Substitutions in a minibinder against a Rhodobacterales polyketide cyclase

The target is a polyketide cyclase / dehydrase and lipid transport protein from Rhodobacterales, or possibly one domain of it.

Target sequence: MASRILTSEWRVPGTVEEVVDVLGDAEALTDWWGDVYLSVEILKDGDEKGVGRVVAFHSRGKLPHTLRWQGEVISVQDDGWTIRASGDLEGQGVWTFAQEGDVAVARYVWTVDVERPWMRIMAPLLWPVFIANHKWAMARGEEGLRRELVRRRSG

Starting minibinder: SAVYNALLIILLPLEAVYRAFKRKGRLDEKDERSMKRLMRILREMMAKIAEEEEEARRTGRPPPGQ

Predicted complex (target, then binder):
């Protein structure tokens, strides 16, 4: 099985409920995660838990380029959810959340299938670029989330 | 620049792999679209970096990013 995995962990003062509310507010991404998300459009609302929700993203990376892709919520658990990305980004992302005292811990596991023969050949050259962009985007998100939590508490 | 050259080191093998796979009939339509999109993205990155470096040379300002 040819897969590549990136894991990120966010630690922010606050509650898991607050973090989940912010992350679930897709249209707010351009406000608090605006370094990465240029526009967001909800294409399909999902069920009562959010399964089947489809969101279209126009995003940027640290290197000067933009991507157009969609995320679909394919399952929801008590402690997180799973999205499937398609388009200019292809893969699966799993968010999980845990409360550690006054700190909300959010973990994101990004899995990219590299099973196509051309992808397997190119992966060693492309992967370092993916890692750098992903780490940059997640670092911007953690900082943005901290600020957004403060903003929501004040207003 | 070092970033421009790093992207070229990726782009040239990608183009070679594309041509080899296409010649052998090993690309379906989805693979071909994906590879062409990636080549376009890499070329756009390289063009933008070159443009930013040219502007920095004319203005004396450092380029944004790495």

All structures and binding effects here are computed predictions, and experiments might show something different.

The first round combines V3E and F21Y. Binder Val3 grazes target Leu63, while Phe21 rests against target Pro117, Trp118 and Ile121. Should we expect the pair to boost binding?

No, expect a decline. Glu3 finds no lasting partner, and Tyr21 keeps Pro117 and Ile121 but loses Trp118. The lost aromatic contact may matter, though either substitution could be responsible. The starting sequence remains the working design.

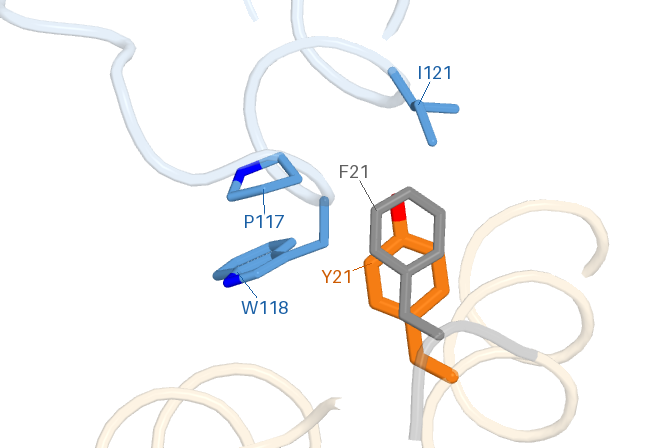
F21Y beside target Pro117, Trp118 and Ile121, with the old side chain gray, the new one orange and target residues blue. Each close-up shows one of several predicted models, with close polar atoms joined by dashes; the text goes by what most predictions agree on, which may be fewer bonds.

K30E reverses the charge of binder Lys30, on the second helix, which has no stable contact with the target. Will the target be bound less tightly?

No, more tightly, by prediction, and K30E joins the working design. Glu30 forms a salt bridge with target Arg116 despite lying near the negative target Glu90, and binder Leu38 gains contact with target Trp118. The benefit could come from the bridge or from removing a positive charge near Arg116.

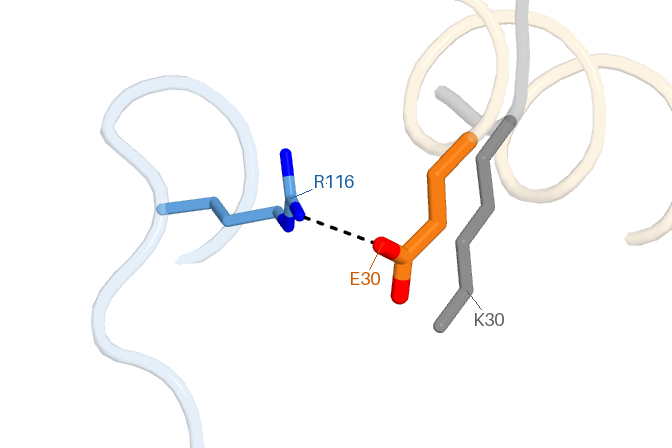
K30E beside target Arg116.

Binder Pro13, on the first helix, touches target Met122 and Leu125; Leu38, on the second, touches target Trp118 and Leu126. How would you summarise the consequence of P13A with L38A?

Predicted binding is enhanced, and both are carried forward. Ala13 keeps only Met122, Ala38 has no persistent contact, and binder Ser34 leaves Trp118, so contacts do not explain the gain. Replacing proline may steady the helix, but neither substitution is tested alone.

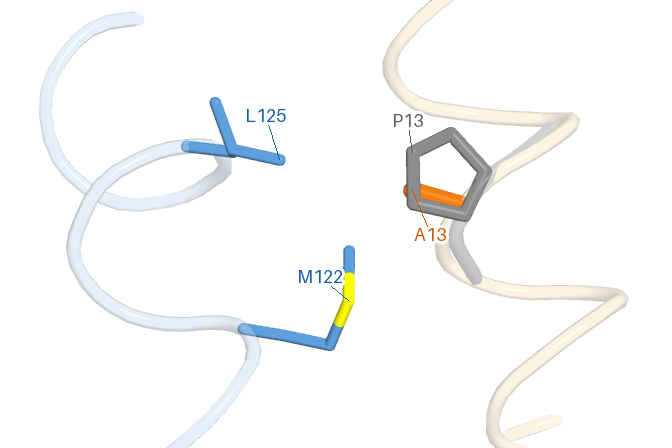
P13A with target Met122 and Leu125.

M45V shortens binder Met45, which reaches from the second helix to target Leu63, His65 and Val129. Which word fits the variant's binding: stronger or weaker?

Weaker, as modelled, so Met45 stays. Val45 touches target Leu63, Pro64 and His65 but misses Val129. Binder Glu44 also loses its contact with His65 and its hydrogen bond to the target Thr66 backbone. Short, branched valine probably lacks the reach needed here.

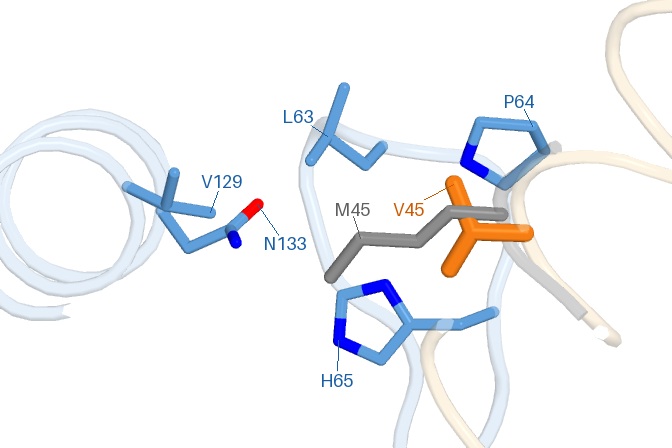
M45V among target Leu63, Pro64, His65, Val129 and Asn133.

On the binder's first helix, Val3 only brushes target Leu63, while Leu14 lies against target Trp118 and Met122. Does V3F with L14M strengthen the binder's hold?

No, computed binding gets weaker, and neither is kept. Phe3 settles against Leu63 and Met14 retains both partners. Binder Leu7 and Leu42 gain target Val129 and Leu126 respectively, while binder Ile49 trades target Pro64 for Leu63. These added contacts leave the decline unexplained.

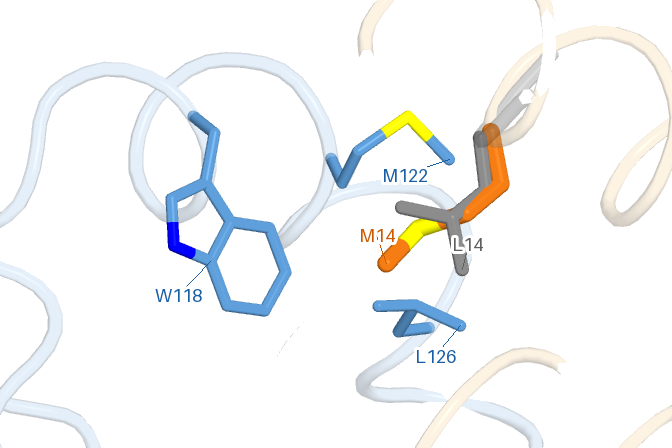
L14M with target Trp118, Met122 and Leu126.

P64R alters the binder's own Pro64, a loop residue with no regular partner on the target. Does it favour or disfavour binding?

It does neither appreciably in the prediction, and the working design is unchanged. Arg64 also fails to engage the target, which probably explains the indifference.

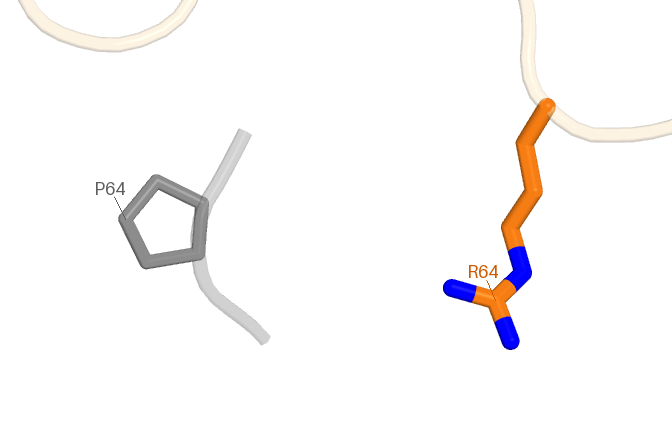
Binder P64R, with the old binder laid onto the new pose and no target residue near enough to draw.

This round pairs V3F with I10F on the first helix. Binder Val3 skims target Leu63, and Ile10 nestles against target Leu125 and Leu126. Should we expect a boost?

No, expect a large decline, and the pair is dropped. The binder cannot be placed reliably, so its new contacts are unknown. A rigid ring may fit poorly against the leucines, but V3F could share the blame.

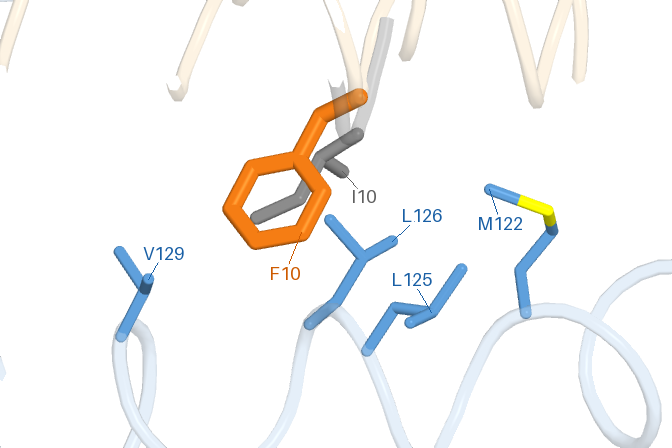
I10F with target Met122, Leu125, Leu126 and Val129.

Binder Ile41, on the second helix, sits against target His65 and Leu67. Will the target be bound less tightly after I41T?

Yes, far less tightly in the model, so Ile41 stays. Thr41 keeps His65 but loses Leu67. Binder Ser34 gains a hydrogen bond to target Trp118, but binder Ile10, Val17 and Asp28 part from target Leu126, Trp118 and Arg116 respectively. A smaller, more polar side chain seems to cover this patch poorly and may shift the whole binder.

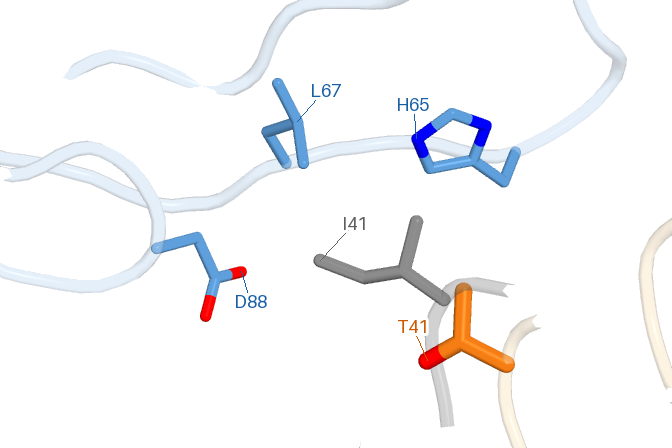
I41T near target His65, Leu67 and Asp88.

Binder Ala13 touches target Met122, and Met35, on the second helix, touches target Trp118. What, in brief, is the consequence of A13Y with M35L?

Greatly reduced predicted binding, and both are discarded. Tyr13 adds target Leu125, and Leu35 stays on Trp118. That tryptophan gains contact with binder Ala38 and swaps its hydrogen bond from binder Asp31 to Ser34. Either tyrosine's bulk or leucine's branching might disturb the fit.

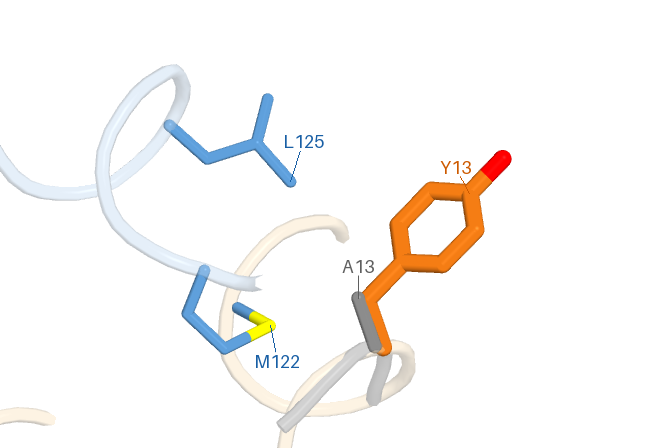
A13Y with target Met122 and Leu125.

Binder Glu30 and Asp31 both form salt bridges with target Arg116, and Asp31 also hydrogen-bonds to target Trp118. With E30K and D31E together, is binding stronger or weaker?

Much weaker, by prediction, so the working design stands. Lys30 hardly reaches Arg116. Glu31 still touches Arg116 and Trp118, but without the bridge or hydrogen bond, and binder Val17 leaves Trp118. Restoring lysine undoes an earlier gain, and glutamate's extra length may also misplace the carboxylate at position 31.

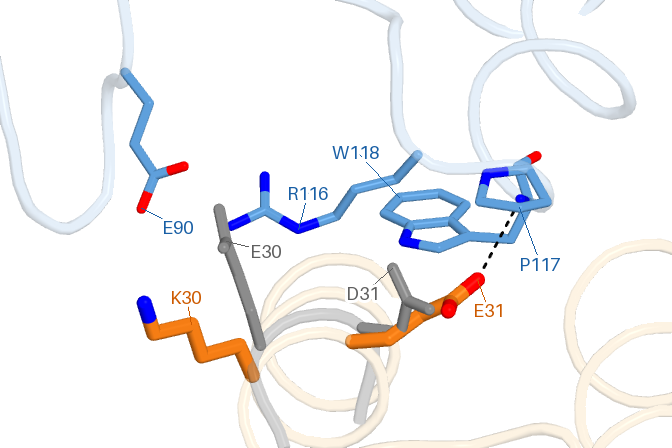
E30K and D31E among target Glu90, Arg116, Pro117 and Trp118.

On the second helix, binder Arg37 forms salt bridges with target Asp88 and Glu90 and hydrogen-bonds to the target Gly87 backbone, while Ile41 covers target His65 and Leu67. Does R37V with I41F strengthen the hold?

No, modelled binding gets weaker, and neither is adopted. Phe41 keeps both partners, but Val37 merely touches Asp88. Binder Arg33 takes over the links to Gly87 and Glu90, while binder Glu30 loses its bridge to target Arg116. Poorer charge pairing is a plausible cause, though the ring's effect cannot be separated.

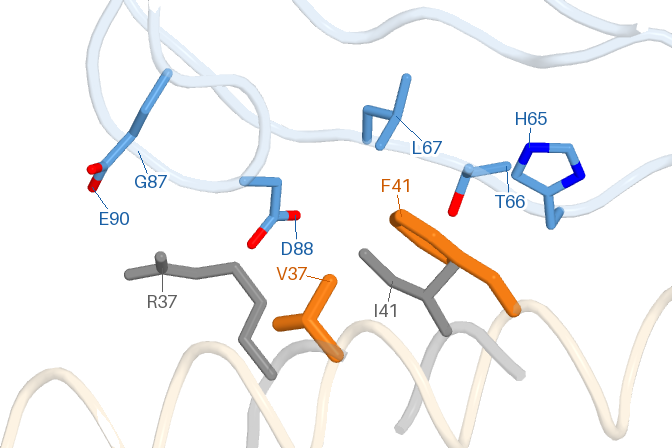
R37V and I41F with target His65, Thr66, Leu67, Gly87, Asp88 and Glu90.

I10E places a carboxylate where binder Ile10 meets target Leu125 and Leu126. Does this favour or disfavour binding?

It strongly disfavours predicted binding, and Ile10 is retained. Glu10 touches only Leu125. The likely cost is shielding a charge from water against leucines that offer no polar partner.

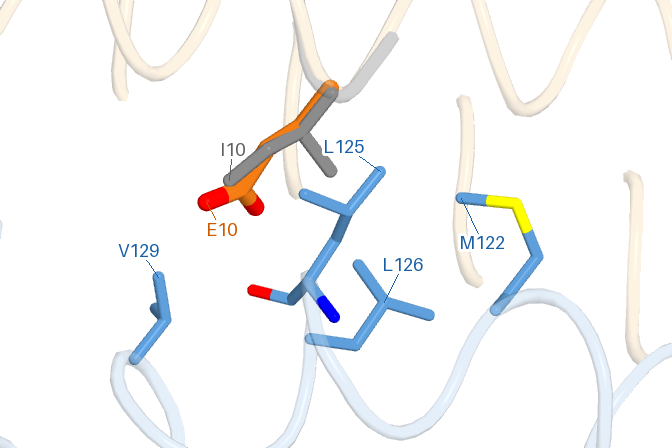
I10E beside target Met122, Leu125, Leu126 and Val129.

E30H replaces binder Glu30, which pairs with target Arg116 and lies near the like-charged target Glu90. Should we expect it to boost binding?

No, expect little change, and Glu30 stays. His30 makes no salt bridge and only grazes Glu90. The bridge therefore looks dispensable, suggesting that K30E helps mainly by removing lysine, or that attraction to Arg116 and repulsion from Glu90 roughly cancel.

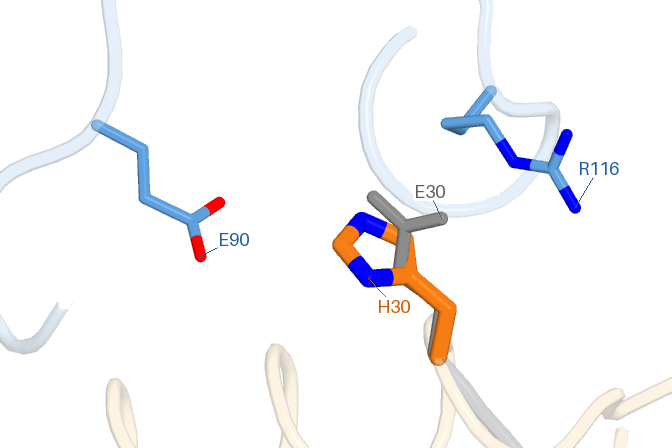
E30H with target Glu90 and Arg116.

Binder Leu14 contacts target Trp118 and Met122, and Met45 contacts target Leu63, His65 and Val129. Will the target be held less tightly after L14V with M45H?

Yes, far less tightly as computed, and both are set aside. No dependable arrangement of the complex emerges, so contacts cannot explain the result. Shortening one hydrophobic side chain and making another polar may loosen both helices at once.

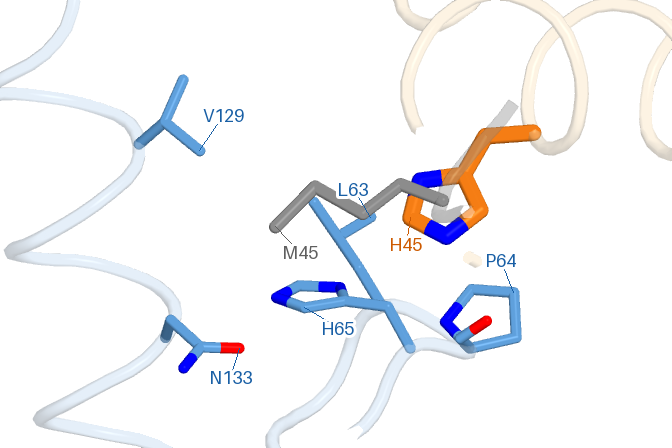
M45H with target Leu63, Pro64, His65, Val129 and Asn133.

Binder Met35 leans on target Trp118. How would you summarise the effect of M35E?

Predicted binding is sharply reduced, so Met35 remains. Glu35 still touches Trp118, and binder Tyr18 and Ser34 join it, but binder Asp31 no longer lies against the ring and Arg37 loses its bridge to target Glu90. A carboxylate is probably a poor replacement for methionine against this largely nonpolar ring.

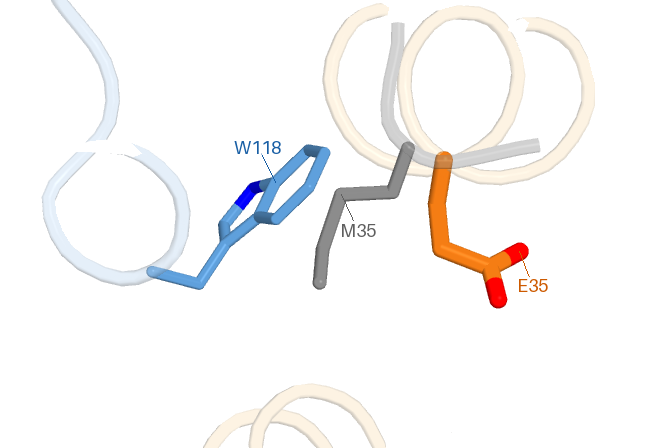
M35E beside target Trp118.

I10H puts an imidazole ring where binder Ile10 contacts target Leu125 and Leu126. Which word fits its binding: stronger or weaker?

Much weaker, in the prediction, and it is not kept. His10 touches both leucines and even hydrogen-bonds to the Leu125 backbone, but target Trp118 loses its contact with binder Val17 and its hydrogen bond to binder Asp31. Together with the glutamate and phenylalanine rounds, this suggests that position 10 needs isoleucine's shape as well as its hydrophobicity.

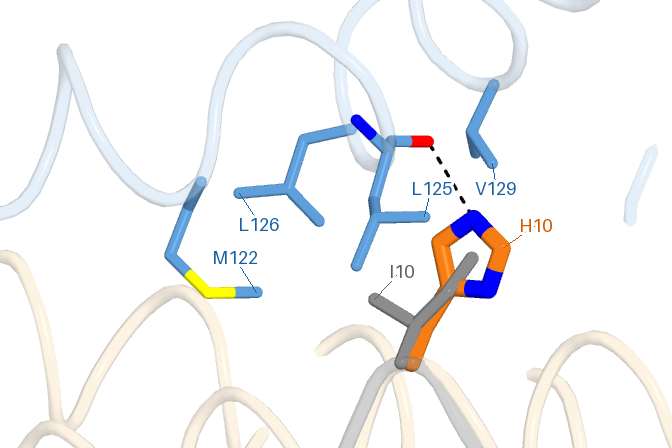
I10H among target Met122, Leu125, Leu126 and Val129.

The best design carries P13A, K30E and L38A. It has a confidently modelled interface and is predicted to bind far better than the start.

Final sequence: SAVYNALLIILLALEAVYRAFKRKGRLDEEDERSMKRAMRILREMMAKIAEEEEEARRTGRPPPGQ

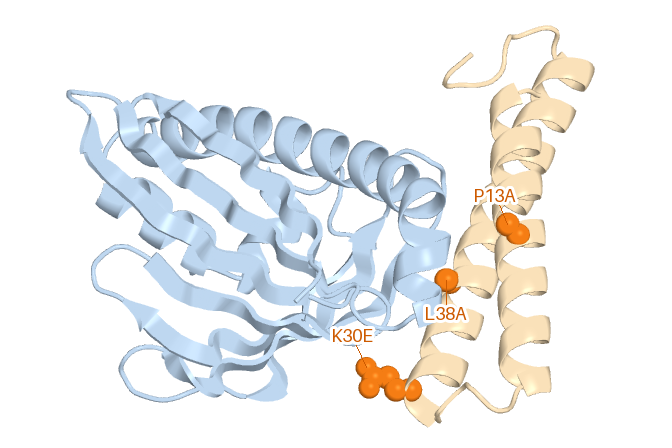
The final complex, with the target pale blue, the binder pale orange and side chains that differ from the start as orange spheres.

The predictions favour a binder that covers this target's hydrophobic patches with well-fitting nonpolar side chains. Single substitutions support binder Ile10 against target Leu125 and Leu126, Met35 against Trp118, Ile41 against His65 and Leu67, and a long Met45 reaching Val129. Binder Leu14, Val17 and Phe21 also surround target Trp118, though their individual contributions are untested.

Evidence from paired substitutions favours binder Asp31 bonding to target Arg116 and Trp118, binder Arg37 facing target Asp88 and Glu90, and alanines at binder positions 13 and 38. Position 30 accepts glutamate or histidine. The predictions argue against lysine there, against charged or polar residues at 10, 35 and 41, and against shortening 45 or adding bulky rings merely to gain contacts.